The site on this target, a ribosome-associated protein from Negativicoccus succinicivorans, posed a problem of mixed chemistry. A helix offered a small patch of leucine and alanine amid charged and polar side chains, so a binder had to cover nonpolar surface while accommodating both acidic and basic neighbours.

Target sequence: MREITIHTPFIALNELLKLAGVVGSGAEAKLLIRSGEVWVNGESCTVVRKKITVNDRVDVPDQGSFTVVSEA

Starting design, an 84-residue minibinder: SVLEYWIDRIQEARRLLDRLIAESRSPRMVEALREAFRAFVRGMIEVIRVLDSLGDDERLERGLFAVLEEYRRRVRRIEREAAQ

The predicted pose of the binder on its target:
Amino acid sequence: MREITIHTPFIALNELLKLAGVVGSGAEAKLLIRSGEVWVNGESCTVVRKKITVNDRVDVPDQGSFTVVSEA
Amino acid sequence: SVLEYWIDRIQEARRLLDRLIAESRSPRMVEALREAFRAFVRGMIEVIRVLDSLGDDERLERGLFAVLEEYRRRVRRIEREAAQ
Repeated sequence: MREITIHTPFIALNELLKLAGVVGSGAEAKLLIRSGEVWVNGESCTVVRKKITVNDRVDVPDQGSFTVVSEA
Repeated sequence: SVLEYWIDRIQEARRLLDRLIAESRSPRMVEALREAFRAFVRGMIEVIRVLDSLGDDERLERGLFAVLEEYRRRVRRIEREAAQ
């Protein structure tokens, strides 16, 4: 489980994947999310800008699990 | 070229997907289907990386997404059926 620090109440899923280093660009993030290979709270998520908060868990096969921590 | 290499990888994964979609009924074959789909997605991501370095090609990108969504729906259907 990797903790990703954010400075906002939430982060969009595509931005989280870029920040975590899973993908290198927005186009890569969009493709990965639209593929259904990104899971949010145990459900496949294809919503590119899904809001992710500190209560959410994101799983990407072969890349691991991510959660966000807020430092306002 | 790097682009031709990843396009070839996509086509190889696509051919395997087509075969497994036609045959998948067991848990072992469903796992092979998942692996083939991940390879397909990996190849598409690598092509996007190359295209980003060369500038946008919205037509090709739209085509990749359309094909991706078609295979996602087919693979998801098989996975759902196998979980019954």

The binder initially laid its second and third helices over the target helix, around the target's L31 and S35. All structures and changes in binding described here were computed, and none was measured. Each variant added one mutation to the best design so far.

## F65W

The binder's F65, which lay in helix 3 against the target's K30 and L31, became tryptophan. The mutation was predicted to destabilize the complex severely. No reliable binding arrangement emerged, perhaps because the larger ring did not fit beside the target helix.

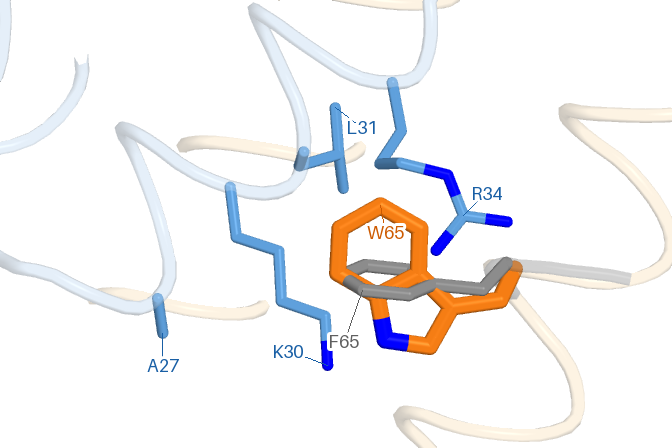
F65W near the target's A27, K30, L31 and R34, with the old side chain in gray, the new one in orange and target residues in blue. In every panel, a dashed line is a polar contact in that particular model; some don't hold up in repeat predictions, and the text doesn't count them.

## R38Y

In binder helix 2, tyrosine replaced R38, which had formed a salt bridge with the target's D62. Predicted binding was reduced. The tyrosine touched the target's E37, P61 and D62, with hydrogen bonds to D62 and the P61 backbone, but these apparently did not make up for losing a positive charge beside acidic loops.

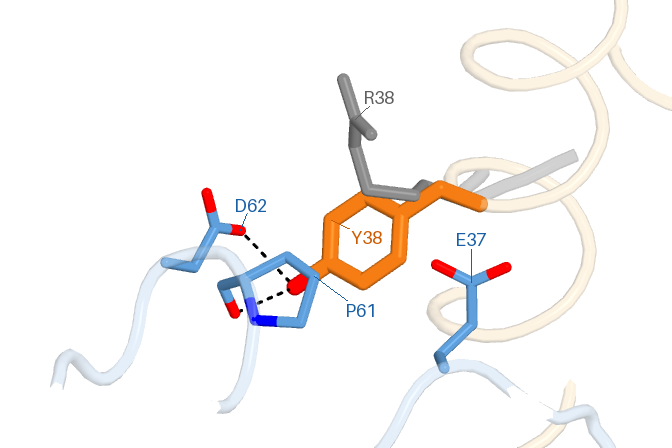
R38Y with the target's E37, P61 and D62.

## I48L

The binder's I48, resting on the target's A27 and L31, became leucine. Predicted binding was essentially unchanged. Leucine kept both contacts and reached the target's E28, while the binder's D52 lost its hydrogen bond to the target's S25 and its proximity to E28. Either isomer seemed adequate, and I48 stayed.

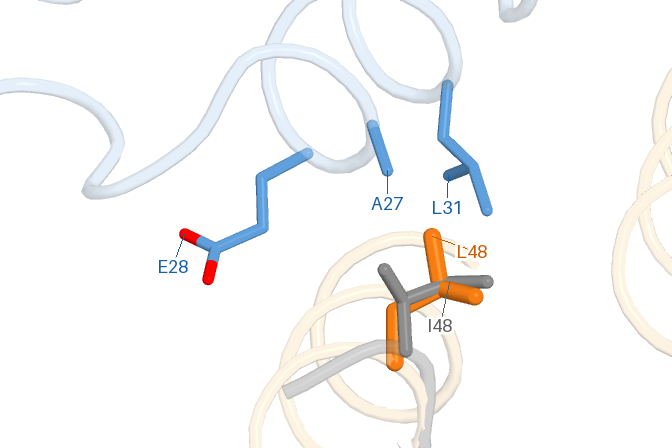
I48L beside the target's A27, E28 and L31.

## V41I

Isoleucine added a carbon to the binder's V41, which sat against the target's S35. Computed binding went down. I41 also reached the target's E37, but the binder's F37 lost contact with S35, and its R72 approached the target's like-charged R34. The extra bulk may have displaced neighbouring side chains.

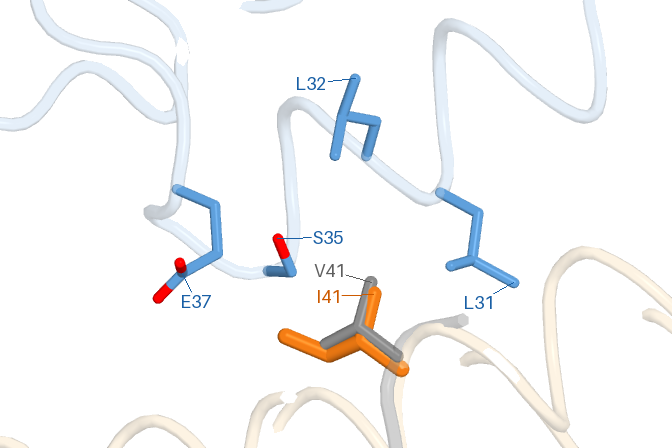
V41I with the target's L31, L32, S35 and E37.

## E69K

This mutation reversed the charge of the binder's E69, a salt-bridge partner of the target's R34. Computed binding stayed about level, and E69 was retained. Lysine made no lasting target contact, and the binder's R72 left the target's T46, suggesting that the salt bridge had contributed little overall.

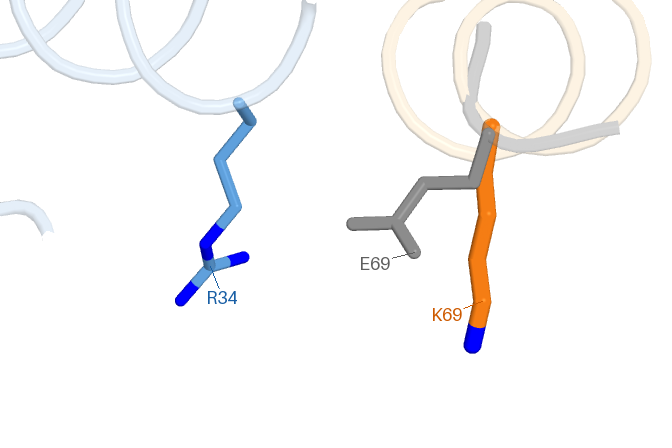
E69K and the target's R34.

## F65L

Leucine took the place of the binder's F65, whose ring lay on the target's K30 and L31. The mutation was predicted to improve binding, and this variant became the best design so far.

L65 touched the target's K30 and R34. The binder's E61 and E69 gained packing against the target's A27 and R34, respectively, while its I45 came off L31 and its L68 off R34. A smaller side chain that remained nonpolar probably let the helices settle together more comfortably.

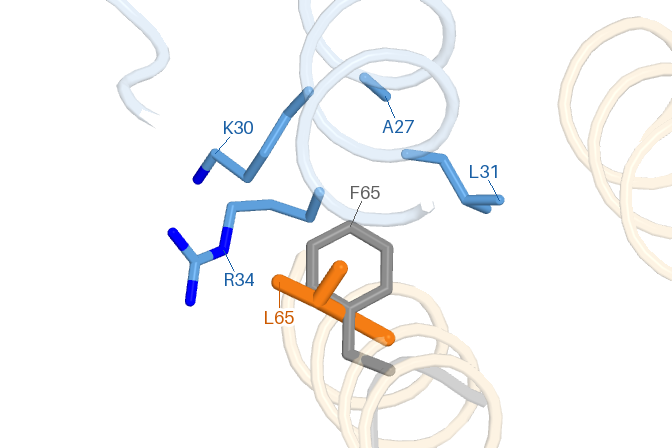
F65L among the target's A27, K30, L31 and R34.

## L68F

With L65 carried forward, the binder's L68, in contact with the target's L31 and S35, became phenylalanine. Computed binding fell sharply. The ring added contact with the target's R34, but the binder's F37, R38 and I45 lost their respective interactions with the target's S35, E37 and L32. Despite other new contacts, bulk on helix 3 seemed to unseat helix 2.

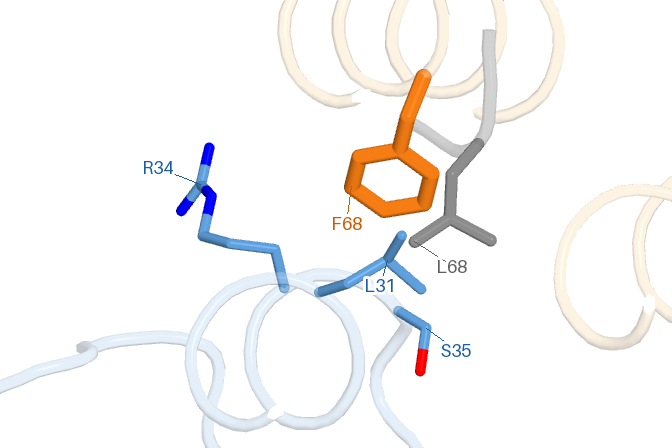
L68F against the target's L31, R34 and S35.

## I45V

The binder's I45, lying against the target's E28 and L32, was shortened to valine. Predicted binding hardly moved, so I45 stayed. Valine reached only E28, while the binder's V41 gained contact with the target's E37, which may have offset the loss.

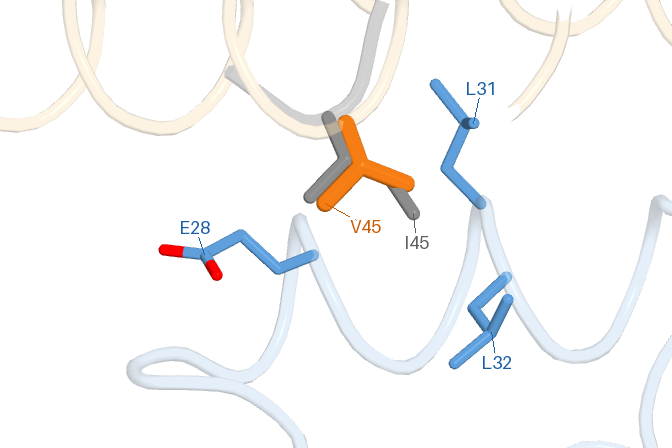
I45V with the target's E28, L31 and L32.

## A13Q

Glutamine replaced A13 in binder helix 1, a residue without persistent target contact. Predicted binding was about the same, and the mutation was not kept. Glutamine also stayed clear of the target, which probably explained the tolerance, although some contacts changed elsewhere.

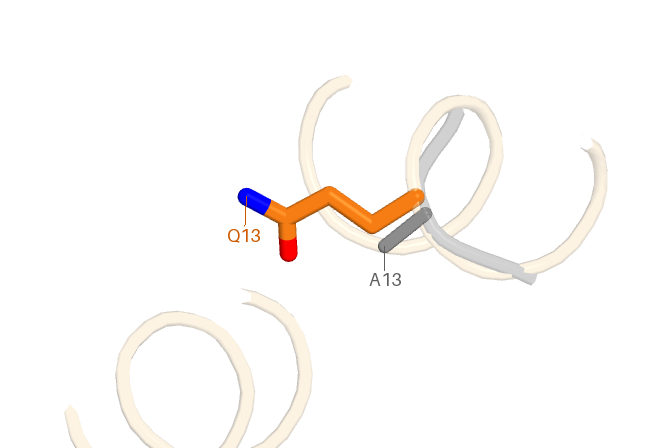
A13Q, with no target residue near enough to show.

## E35R

The binder's E35, in helix 2 but not engaging the target, became arginine. Computed binding held steady, and E35 remained. Arginine found no partner either, suggesting that extra positive charge on this helix was not useful in itself.

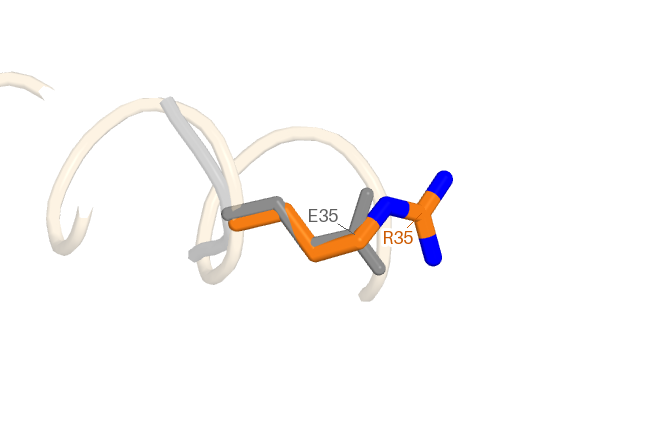
E35R, with no target residue within drawing range.

## R49I

Isoleucine replaced the binder's R49, which had packed against the target's E28, formed a salt bridge with it and donated a hydrogen bond to the target's V22 backbone. This was predicted to impair binding. I49 still touched E28, so the missing polar interactions were the likely cause.

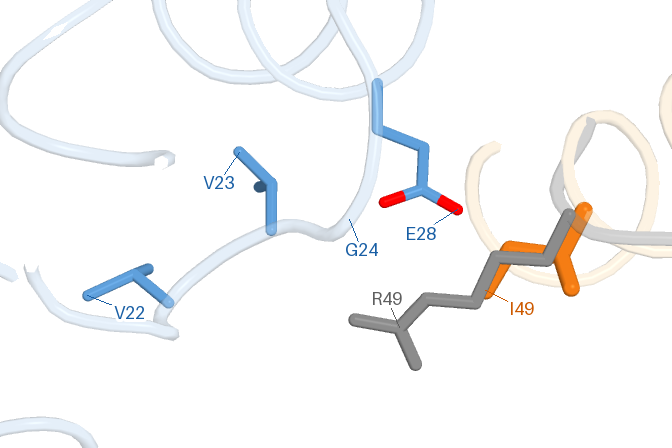
R49I near the target's V22, V23, G24 and E28.

## F37T

The binder's F37, which covered the target's S35, became threonine. Predicted binding was greatly reduced, and the binder could not be placed on the target with confidence. A short polar side chain probably could not supply the ring's broad packing surface.

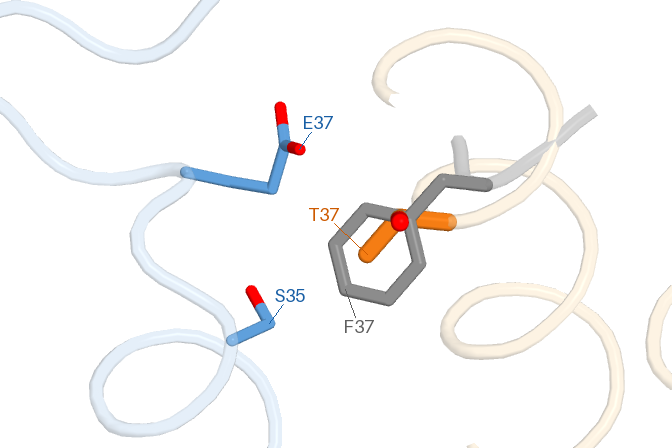
F37T with the target's S35 and E37.

## D52N

Asparagine neutralized the binder's D52, which was hydrogen-bonded to the target's S25 and close to its negatively charged E28. Predicted binding was effectively unchanged, and D52 stayed. The hydrogen bond survived while the like-charge pairing disappeared, implying that repulsion had cost little.

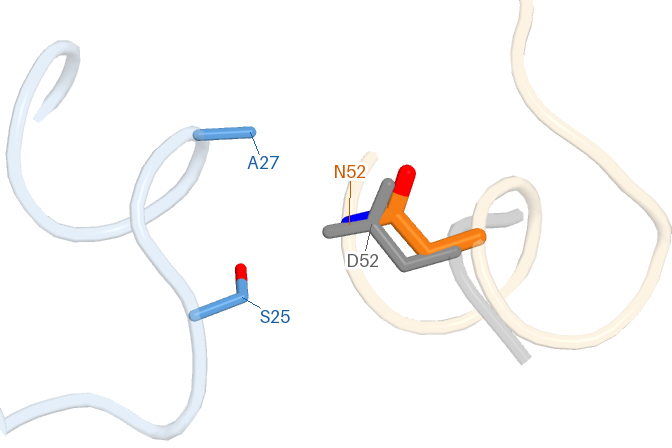
D52N beside the target's S25 and A27.

## D52E

The same binder aspartate, next to the target's S25 and E28, was lengthened to glutamate. Computed binding showed no clear change, and the mutation was dropped. Both the hydrogen bond and the like-charge pairing persisted, so this position appeared to accept several polar side chains.

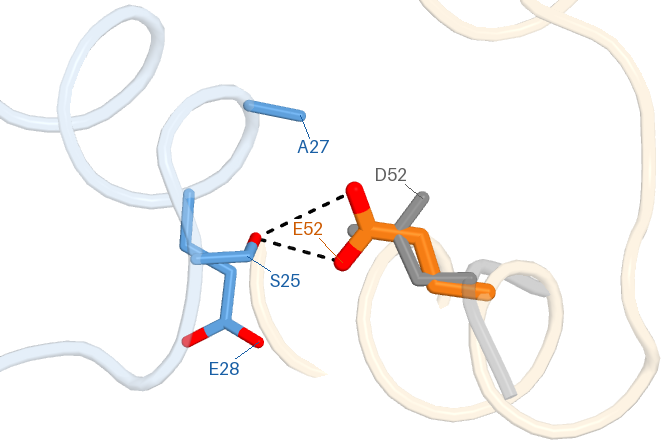
D52E beside the target's S25, A27 and E28.

## L65K

Lysine replaced the binder's L65, which rested on the target's K30 and R34. The mutation was predicted to destabilize the complex strongly, leaving no dependable model of the interface. A positive charge between basic residues was probably repelled, whereas leucine could lie along the nonpolar parts of their side chains.

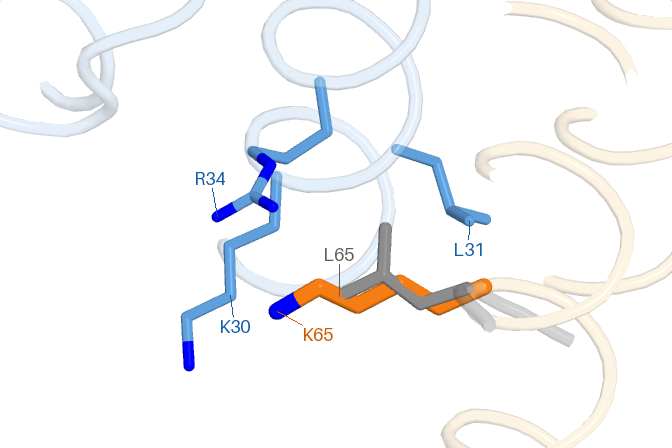
L65K with the target's K30, L31 and R34.

## R72W

The binder's R72, touching the target's S35 and T46, became tryptophan. Computed binding dropped steeply. There was no trustworthy pose from which to read new contacts, but a wide, rigid ring may have been unable to fit where flexible arginine had.

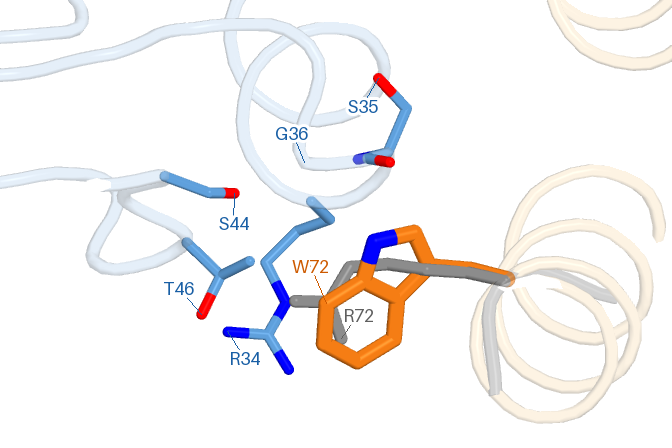
R72W laid onto the earlier design's pose, with the target's R34, S35, G36, S44 and T46.

## I45F

Phenylalanine replaced the binder's I45, which contacted the target's E28 and L32. This was predicted to impair binding severely. The ring touched the target's V23, E28 and L31 but not L32, and the binder lost both the F37 contact with the target's S35 and the R76 salt bridge to its E37. Since valine had been tolerated, excess size was the likely problem.

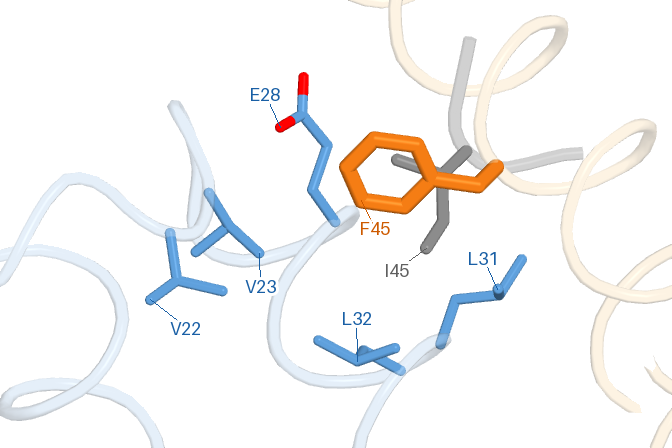
I45F among the target's V22, V23, E28, L31 and L32.

## F37R

The binder's F37, lying over the target's S35, was changed to arginine. Predicted binding was much reduced, and no convincing docked structure resulted. Together with the threonine variant, this suggested a need for a large nonpolar side chain, even with the target's acidic E37 nearby.

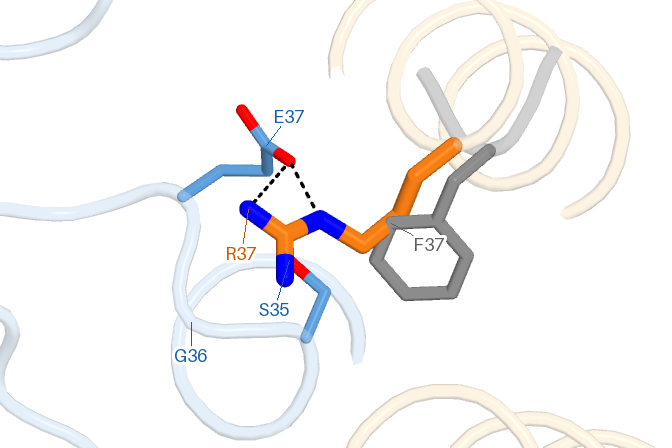
F37R near the target's S35, G36 and E37.

## R74E

In binder helix 3, R74 had no regular contact with the target and became glutamate. The mutation was predicted to stabilize the complex and was kept.

E74 did not engage the target either, but the binder shifted position. In helix 1, its L3 met the target's A27, and its E4 formed salt bridges with the target's K30 and R34. The binder's F37, R38 and I48 lost their respective contacts with the target's S35, E37 and A27. The new salt bridges may have supplied the gain, but the contacts did not explain why this mutation moved the binder.

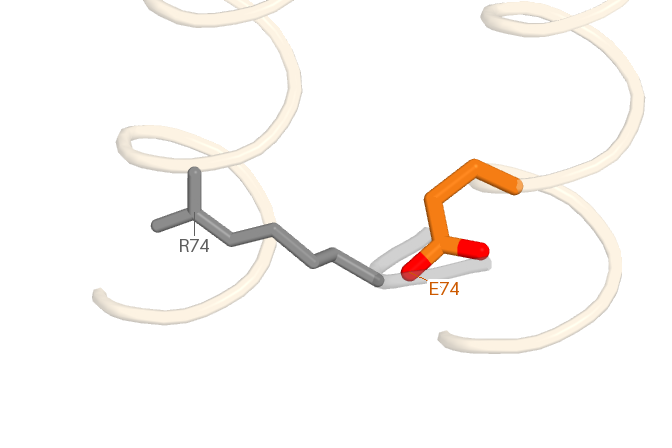
R74E with the old binder laid onto the new pose and no target residue close enough to show.

## What the predictions favored

The best design overall carried F65L and R74E. Its predicted binding was far better than that of the starting design, and its interface was modelled with confidence.

Final sequence: SVLEYWIDRIQEARRLLDRLIAESRSPRMVEALREAFRAFVRGMIEVIRVLDSLGDDERLERGLLAVLEEYRREVRRIEREAAQ

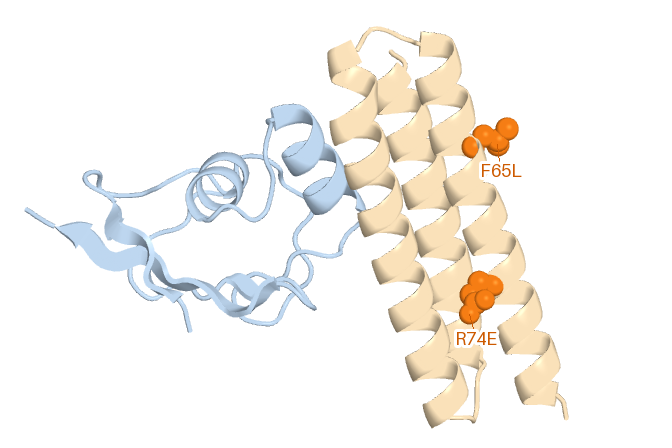
The final complex, with the target in pale blue, the binder in pale orange and the side chains changed by F65L and R74E as orange spheres.

Binder helix 2 served the interface in both poses. In the final one, its M44 and I45 covered the target's L31, with I45 also reaching E28 and L32, while its V41 lay on the target's S35 and its F37 on E37. Around them, the binder's R38 and R42 paired with the target's D62, and its R49 with E28.

Helix 1 had taken over from helix 3 as the other contact surface. The binder's L3, I7 and I10 lay along the target helix, E4 met the basic side of the site, and Q11 and R14 formed hydrogen bonds to the target backbone from R34 to G36. R14 also paired with the target's E37. None of these helix 1 positions was mutated, so their individual importance remained unknown, and the side-chain preferences all came from the earlier pose.

Within those limits, the predictions favored a large nonpolar residue at binder position 37, compact aliphatic residues at 41, 45, 65 and 68, and arginines at 38 and 49 facing the target's acids. Glutamate was favored over arginine at 74, while 13, 35, 48, 52 and 69 tolerated the changes tried. The changes to avoid were extra bulk at 41, 45, 65, 68 or 72, a polar or charged replacement at 37, lysine at 65 beside the target's basic residues, and removal of the positive charge at 38 or 49.